# An antibody Fv against a Caudoviricetes DUF3846 domain-containing protein

The target is a DUF3846 domain-containing protein from Caudoviricetes: MTKGILIPFDNDEPIREVEFNGLQDMYQLIDCQTVDRIGTDKLTFWCDDEGLFHPEARERMNARAMQLLAYETGNGIGDFGSPMVGNFLIDGPAGLRGEETDVPDWVKDFAFTWSTKPPKEDATNG

The starting Fv, numbered sequentially along each chain: VH: QVQLQESGPGLVKPSQTLSLTCSFSGFSLGDSSVGVGWIRQPSGKGLEWLAHINWDDDKRYNPSLKSRLTISKDTSKNQVSLKITSVTAADTAVYFCARTGFQRAGLDSWGQGTLVTVSS VL: DIQMTQSTSSLSASVGDRVTITCRASQSINAVFNWYQQKPGKAVKLLIYWDDSLYSGVPSRFSGSGSGTDYTLTISSLQQEDFATYFCQQVTPTTRTFGQGTKLEIK

In silico complex, binder last:
């Protein structure tokens, strides 16, 4: 089992810790039929490869995943050059043999900081 | 900086196999979730998508040409190759390779293209 | 087979004009539309993706709009460097189809 973080596109759904084993678990957690990924030095971001084709894709933009990517890479939001759409499953970098690795512990701390609401517009919690 | 460059034979005789290579830098198919596709343009005509290969070796082909096309990658060399069998004059075109963006957002970086002429 | 039709093959316009280029798909189920610019001797550039999103580094005078089967690229105030050929593209999970192109020429 690999430990990961699921970041739902819906900001009202909490970011949560998950465990998964293989592609079928990823499909169920992300809610997709095929996956795409972004790899950084420390993280892998998994999502629906066909996320832009959904009828409601624009309502499914994942601001929290975009912010985590920007934080990890030291870049601005949008520097990636594409929207990030759908639910995102985060784990560690690919291992030496290409295996999945556990998400680093610091991502959990980041996730709890941003887990429930978009900043600034409807900030009702203190 | 993302760059792609096509290389090919320039001139190919009819019935032979056309082999094209896309060499790229600024990204890797091993480390990122992108793909490389091939597009061609006959003189004075529009663009025609040929094939695509993704980081996980998923391959897609234009259905009207699929029986003649083979795409492959060499991740360690940052290269993608396309072969077109049994060429005719209709295969004379400028051939481009291009990177497919994340979640298929578009062909976001293109090579300059290489002309291939099919002639006796 | 999906067909993409750019009904105008050539347009003449002057610097400063507002220009629209249209594209029609034969069908549009679970589809994404992109726009590209091609100039002789230069790499093709992505302008608009996902129907109306401006690609990074593209001037804001370019915009995309449309829905269903009918899509439009607009240049709000034409510049000298905008004289080029423009292609639309429809992408679905299974298809990638370009329009025939519209050449924008100096009047």
């Amino acid at each position: 089992m690999t430990k990961g973080i699921l970041i739902p596109f819906d900001n009202d759904e909490p970011i949560r810790e998950v465990e998964f084993n293989g592609l079928q678990d990823m499909y169920q957690l992300i809610d997709c039929q095929t996956v795409d990924r972004i790899g950084t030095d420390k993280l892998t971001f998994w999502c629906d490869d066909e996320g832009l084709f959904h009828p409601e894709a624009r309502e499914r933009m994942n601001a929290r995943a975009m912010q985590l990517l920007a934080y990890e890479t030291g870049n601005g939001i949008g520097d990636f050059g594409s929207p990030m759409v759908g639910n995102f499953l985060i784990d560690g970098p690919a291992g030496l043999r290409g295996e999945e690795t556990d998400v680093p512990d610091w991502v959990k701390d980041f996730a709890f900081t941003w887990s429930t609401k978009p900043p600034k517009e409807d900030a009702t919690n203190g | 900086q993302v760059q792609l460059q096509e290389s090919g034979p320039g001139l190919v005789k009819p019935s032979q196999t056309l082999s094209l290579t896309c060499s790229f830098s600024g990204f890797s198919l091993g480390d990122s979730s992108v793909g490389v596709g091939w597009i061609r343009q006959p003189s004075g005509k529009g663009l025609e998508w040929l094939a695509h290969i993704n980081w996980d070796d998923d391959k897609r082909y234009n259905p009207s040409l699929k029986s003649r096309l083979t795409i492959s990658k060499d991740t360690s060399k940052n290269q993608v190759s396309l072969k077109i069998t049994s060429v005719t004059a209709a295969d004379t075109a400028v051939y481009f390779c291009a990177r497919t963006g994340f979640q298929r957002a578009g062909l976001d970086s293109w090579g300059q293209g290489t002309l291939v002429t099919v002639s006796s | 087979d999906i067909q993409m039709t750019q009904s105008t093959s050539s347009l003449s316009a002057s610097v400063g004009d507002r220009v629209t280029i249209t594209c029609r798909a034969s069908q549009s189920i679970n589809a994404v539309f992109n726009w590209y610019q091609q100039k002789p001797g230069k790499a093709v550039k992505l302008l608009i993706y996902w129907d109306d999103s401006l690609y990074s580094g593209v001037p804001s005078r370019f915009s995309g709009s449309g829905s269903g089967t009918d899509y439009t690229l607009t240049i709000s105030s034409l510049q000298q460097e905008d004289f080029a050929t423009y292609f639309c593209q429809q992408v679905t999970p299974t298809t990638r189809t370009f329009g025939q192109g519209t050449k924008l020429e100096i009047k």

All structures and outcomes here come from computation, not from experiment.

## The heavy-chain loops and the target strand around D36

Step 1 is H:S33→D/H:W55→D/H:F102→G, where H: and L: mark the binder's heavy and light chains and target residues go unprefixed. H:S33 hydrogen-bonds to D36 and R37, H:W55 lies against R37 and W46, and H:F102 fills a largely hydrophobic patch including I38, C47, F80 and F88. The triple substitution is predicted to reduce affinity sharply and is dropped. No reliable pose emerges, but removing aromatic surface while adding acids near D36 is plausibly costly.

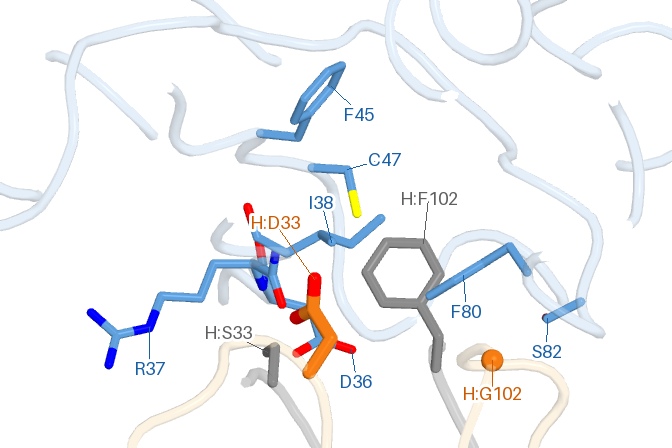
H:F102→G and H:S33→D laid onto the earlier pose near D36, R37 and I38, with old side chains gray, new ones orange and target residues blue. Throughout, dashed lines are the polar contacts of just the one model drawn; some don't hold up in repeat predictions, and the text doesn't count them.

Step 2 is H:D31→I/H:D56→E/H:F102→V. H:D31 grazes G39, H:D56 has no stable partner, and H:F102 occupies its patch. The predicted outcome is a tighter binder, which becomes the parent sequence. The valine keeps only I38, the other new residues make glancing contacts, and H:A105 and L:Y55 gain S82 and G81 respectively. A smaller residue at H:102 may let neighbouring loops settle closer, though its share cannot be separated.

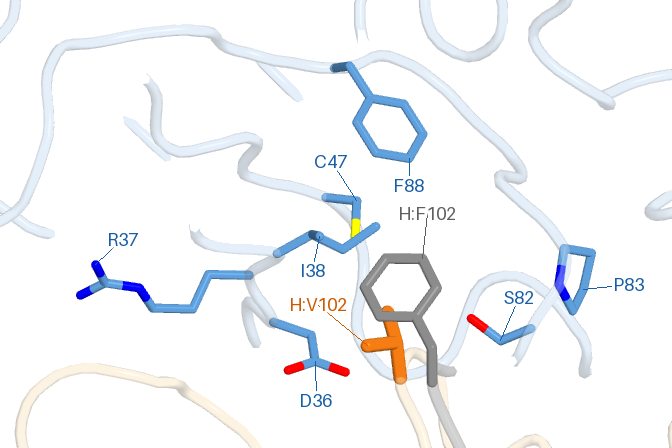
H:F102→V beside D36, I38, C47 and F88.

Step 3 is H:I31→M/H:A105→L/L:L54→I. H:I31 brushes R37, H:A105 rests on S82, and L:L54 makes no lasting contact. All told, the variant is modelled to bind more weakly, so the parent stays. H:L105 reaches L52 and P83, but H:Q103 loses its packing against V85 and L:Y49 loses G81, suggesting that the added bulk displaces its neighbours.

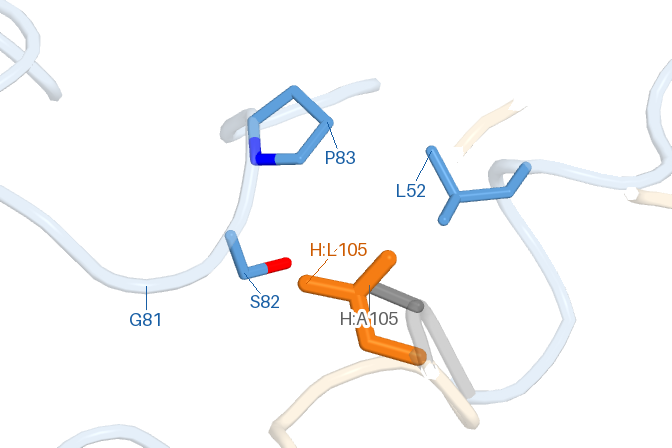
H:A105→L with L52, G81, S82 and P83.

Step 4 is H:G30→S/H:V34→T/L:T92→S. In the parent H:G30 has no persistent contact, H:V34 skims D36, and L:T92 skims F53. For predicted binding, the combination is beneficial, and it is carried forward. The H:S30 backbone hydrogen-bonds to R37, and H:E56 gains a hydrogen bond to the target's T34. The other replaced positions remain marginal, so a subtle repositioning of the loops may be responsible.

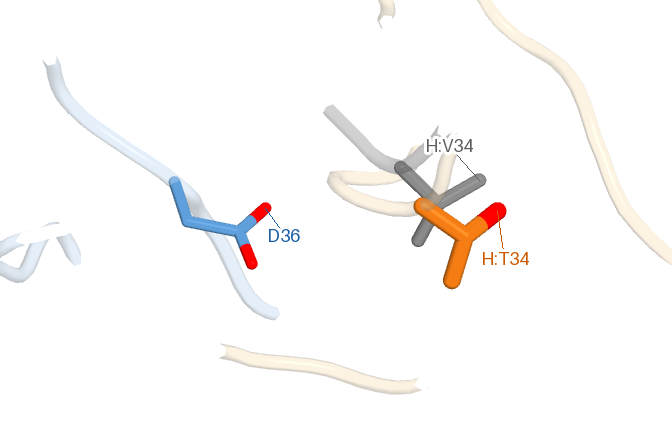
H:V34→T next to D36.

## CDR-H3 and the light chain around the target's L52

Step 5 is H:W55→Y/H:A105→L/L:W50→D. H:W55 covers V35, R37 and W46 and bonds to the V35 backbone, while H:A105 just reaches L52 and S82. L:W50 nestles among L52, A57, R58, M61, P83 and V85. These substitutions greatly reduce computed affinity and are discarded. The complex cannot be placed with confidence, but aspartate seems a poor stand-in for an indole on so apolar a surface, even beside R58.

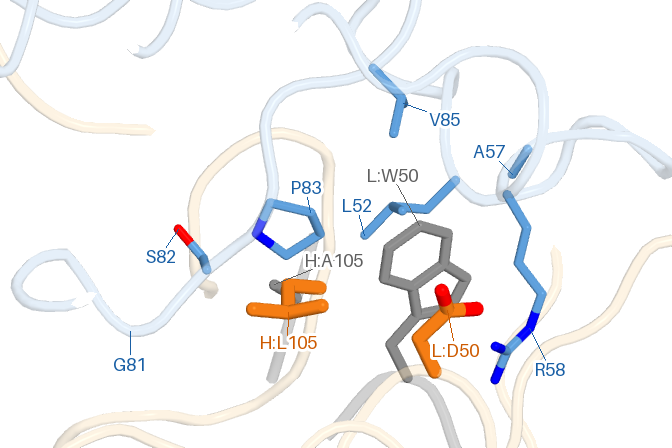
L:W50→D and H:A105→L with L52, R58, P83 and V85.

Step 6 is H:N54→Y/H:V102→L/H:Q103→N. H:N54 grazes T34 and D49, and H:V102 touches I38. H:Q103 lies against C47, L52 and V85, bonding to the backbones of D48 and V85 and, through its own backbone, to D36. The prediction is a far looser binder, and the parent stands. H:N103 retains only D36 and L52, probably because its amide falls a methylene short. H:L102 adds D36 and S82, but H:Y54 finds no partner, and nearby H:W55 and H:E56 lose contacts.

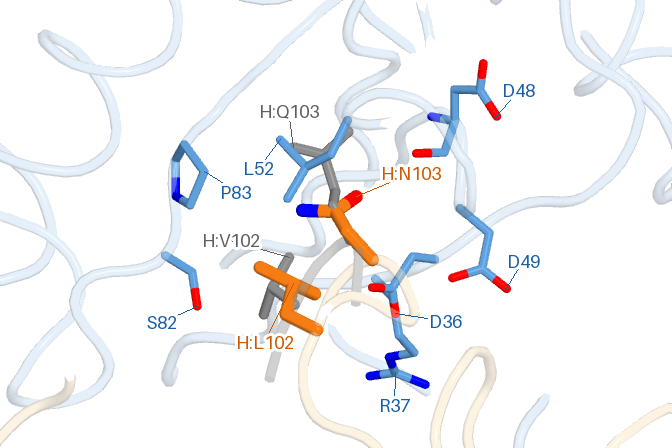
H:Q103→N and H:V102→L among D36, D48, L52 and S82.

Step 7 is H:Q103→M/L:Y49→F, changing the same glutamine and a framework tyrosine that spans G81, S82 and P83. Overall, this variant is expected to bind more weakly and is set aside. Methionine preserves the packing and adds G51, but the bonds to the D48 and V85 backbones disappear, suggesting that filling the space is not enough. L:F49 keeps only P83, and H:W55 and H:E56 lose their bonds to V35, which may also contribute.

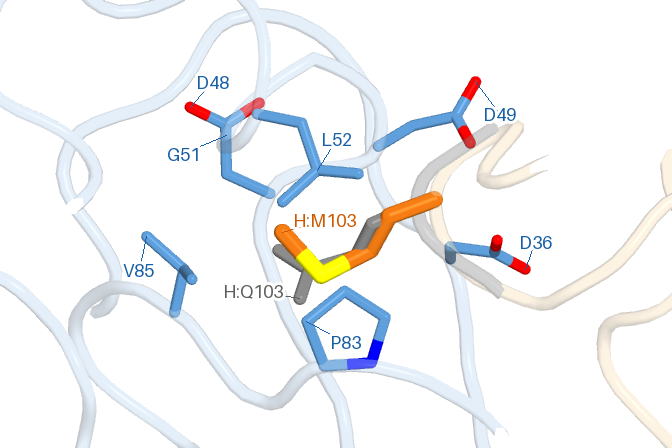
H:Q103→M with D48, G51, L52 and V85.

Step 8 is H:S33→N/H:Q103→I/L:A31→L. Alongside the glutamine, it alters residues in light contact: H:S33 with D36 and R37, and L:A31 with F53. For modelled binding, the set is very harmful and is not kept. Without a trustworthy pose, one can only infer that a branched, apolar isoleucine fits badly where an amide met the target's backbone.

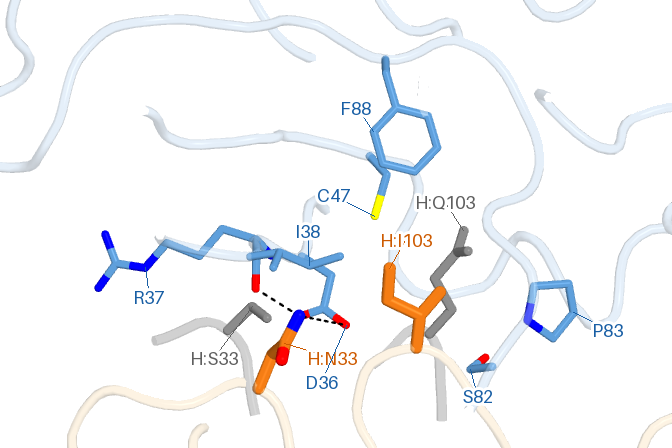
H:Q103→I and H:S33→N near D36, R37, I38 and C47.

## CDR-H1 and CDR-H3 around the target's I38 and F80

Step 9 is H:S32→N/H:V102→S/L:Y55→W. H:S32 brushes R37, H:V102 sits on I38, and L:Y55 on G81. The substitutions are predicted to be about neutral for affinity, leaving the parent unchanged. H:S102 and L:W55 keep the same partners, and H:N32 stays peripheral. Position H:102 apparently does not need a large hydrophobic group.

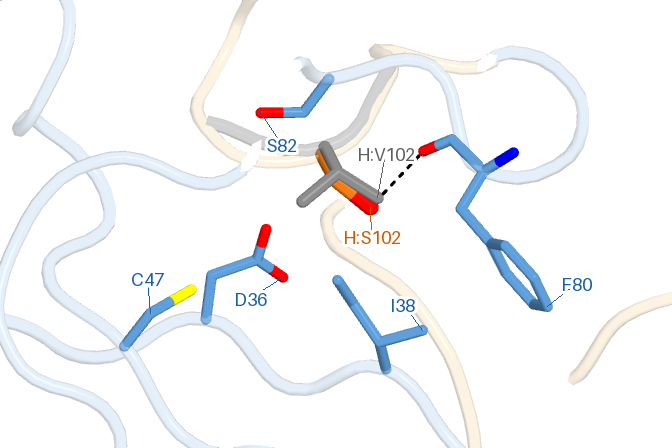
H:V102→S beside D36, I38 and F80.

Step 10 is H:L29→S/H:S33→T. H:L29 has no regular contact with the target, and H:S33 only skims D36 and R37. The computed outcome is a tighter binder, and this becomes the parent sequence. H:S29 merely grazes D41 and H:T33 holds nothing, yet H:I31 gains T73 and F80, and H:S32 pairs backbone to backbone with G39. The bonds from H:S30 to R37 and H:W55 to V35 are lost. The benefit looks indirect, through a rearranged CDR-H1.

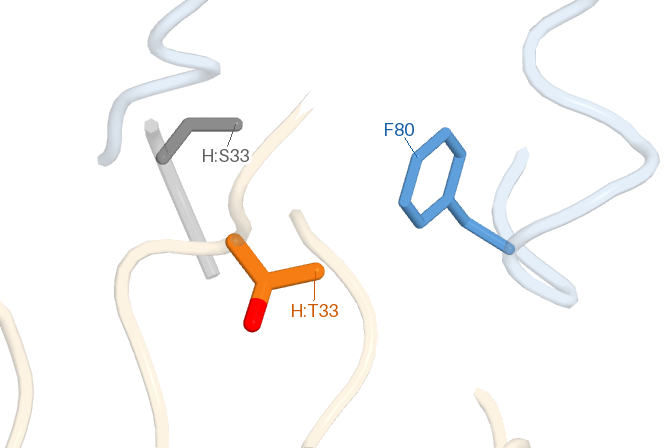
H:S33→T near F80, with the old binder laid onto the new pose.

Step 11 is H:T33→S/L:S53→N, reverting the unengaged threonine and changing a serine at the fringe of R58. All told, the variant is predicted to bind much as before, and the parent is retained. H:S33 brushes D36 and R37 again and H:V102 gains S82, while the backbone pairing with G39 goes. This hints that H:L29→S mattered more in the previous step, though the light-chain replacement clouds the comparison.

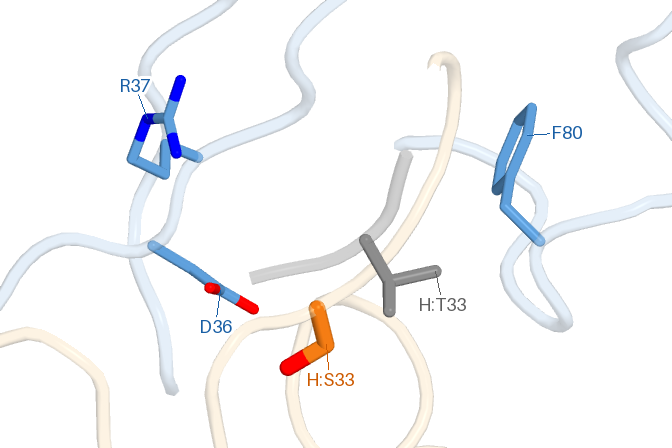
H:T33→S with D36, R37 and F80.

Step 12 is H:I31→W/H:Q103→N. H:I31 now nestles among I38, L69, T73 and F80, and H:Q103 still bonds to D36, D48 and V85. For expected binding, the pair is strongly harmful and is rejected. The tryptophan trades I38 for N75, the G39 pairing is lost, and the asparagine touches only L52. The shortened amide is again a likely cause, although bulk at H:31 could add to it.

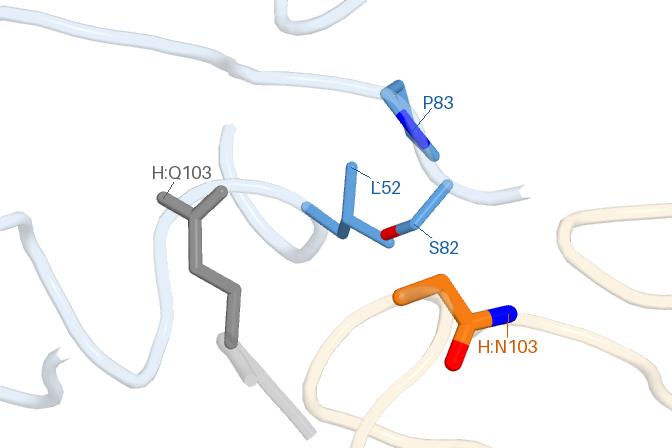
H:Q103→N by L52, S82 and P83, with the old binder laid onto the new pose.

## The target's D49, E50 and F53

Step 13 is H:R104→F/L:W50→M. H:R104 forms salt bridges with D49 and E50 and leans on F53, while L:W50 occupies the surface between L52, M61 and P83. The double substitution severely reduces predicted affinity and is abandoned. There is no dependable pose to inspect. A flexible methionine may fail to replace the broad indole, and phenylalanine offers the acids no polar partner.

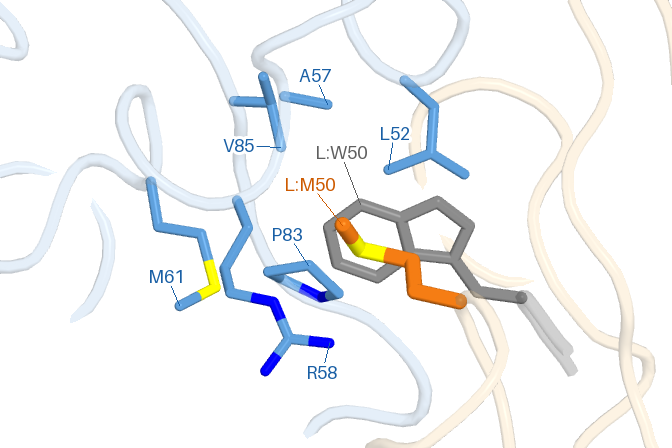
L:W50→M among L52, R58, M61 and P83.

Step 14 is H:R104→N/H:D108→V/L:P93→L. Besides that arginine, it changes H:D108, against F80, and L:P93, against F53. The modelled binder is roughly on par with the parent, which stays. H:N104 hydrogen-bonds to D49 and keeps F53, L:L93 adds E50, and H:V108 only grazes F80 and G81. The salt bridges thus seem dispensable here, perhaps because the new contacts compensate.

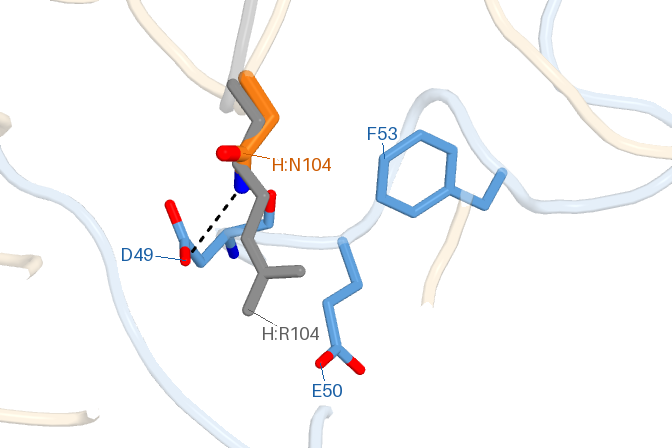
H:R104→N facing D49, E50 and F53.

## The rim at the target's F80 and G81

Step 15 is H:S30→L/H:T34→S/L:Y55→K. H:S30 lightly touches the region around T40 and T73, H:T34 bonds to D36 and rests on R37, and L:Y55 covers F80 and G81. Taken together, the variant is computed to bind about as well and is not adopted. H:S34 keeps the D36 bond, L:K55 keeps G81, and H:L30 skims R37. H:I31 loses T73 and F80, possibly offset by new heavy-chain contacts with D36, R37 and G39.

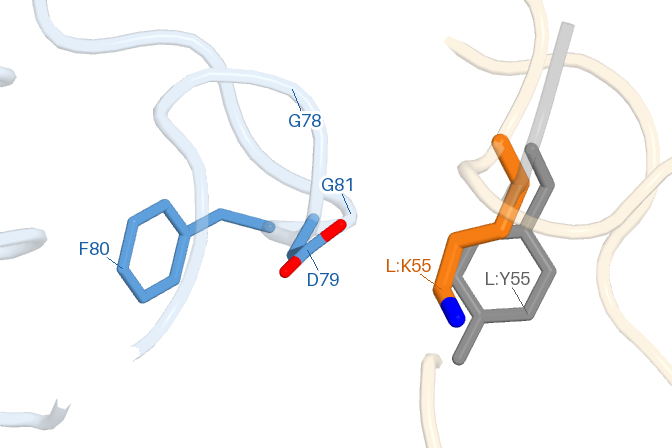
L:Y55→K beside D79, F80 and G81.

Step 16 is H:T34→S/L:Y55→K, changing the same partners of D36 and G81 while leaving H:S30 alone. For predicted binding, this is essentially inconsequential, and the parent remains. H:S34 now loses steady contact, L:K55 scarcely reaches G81, and contacts with G39, L52 and T73 slip elsewhere, while L:P93 gains E50. The contacts do not explain why so little changes.

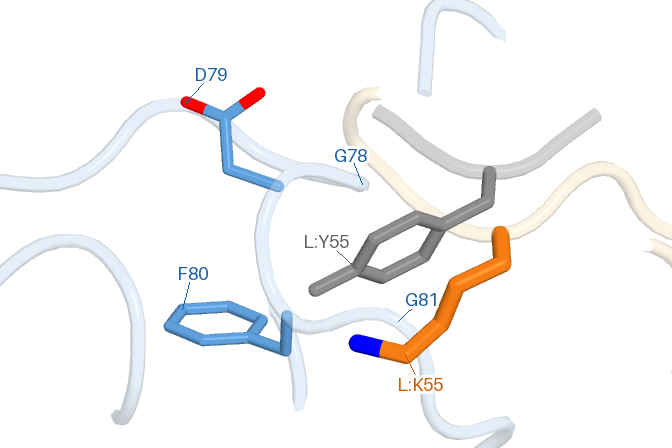
L:Y55→K with G78, D79, F80 and G81.

## The whole interface

The best design overall comes from step 10 and carries H:L29→S/H:G30→S/H:D31→I/H:S33→T/H:V34→T/H:D56→E/H:F102→V/L:T92→S. It is predicted to bind far better than the start, with moderate confidence in the modelled interface.

Its sequence is: VH: QVQLQESGPGLVKPSQTLSLTCSFSGFSSSISTTGVGWIRQPSGKGLEWLAHINWEDDKRYNPSLKSRLTISKDTSKNQVSLKITSVTAADTAVYFCARTGVQRAGLDSWGQGTLVTVSS VL: DIQMTQSTSSLSASVGDRVTITCRASQSINAVFNWYQQKPGKAVKLLIYWDDSLYSGVPSRFSGSGSGTDYTLTISSLQQEDFATYFCQQVSPTTRTFGQGTKLEIK

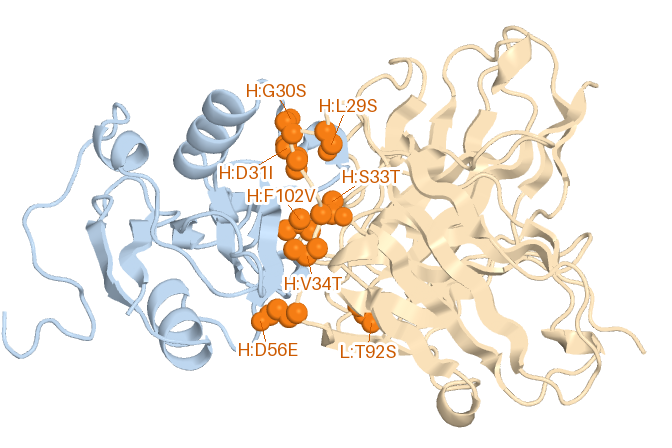
The final complex, with the target pale blue, the binder pale orange and side chains that differ from the start as orange spheres.

The predictions favor keeping glutamine at H:103, where it reaches the D48 and V85 backbones, tryptophan at L:50 on the surface around L52 and P83, and tryptophan at H:55 against R37 and W46. Every variant altering one of these fares worse, though always with other replacements present. The salt bridges from L:D51 and L:D52 to R58 persist but are untested.

Around this core, they favor a compact residue at H:102, alanine at H:105, and small polar CDR-H1 residues flanking an isoleucine at H:31 that meets I38, L69, T73 and F80. H:104 appears to accept either arginine or asparagine as a hydrogen-bond donor to D49, and L:55 tolerates varied side chains. They argue against shortening or removing the H:103 amide, giving up either tryptophan, and adding bulk at H:105.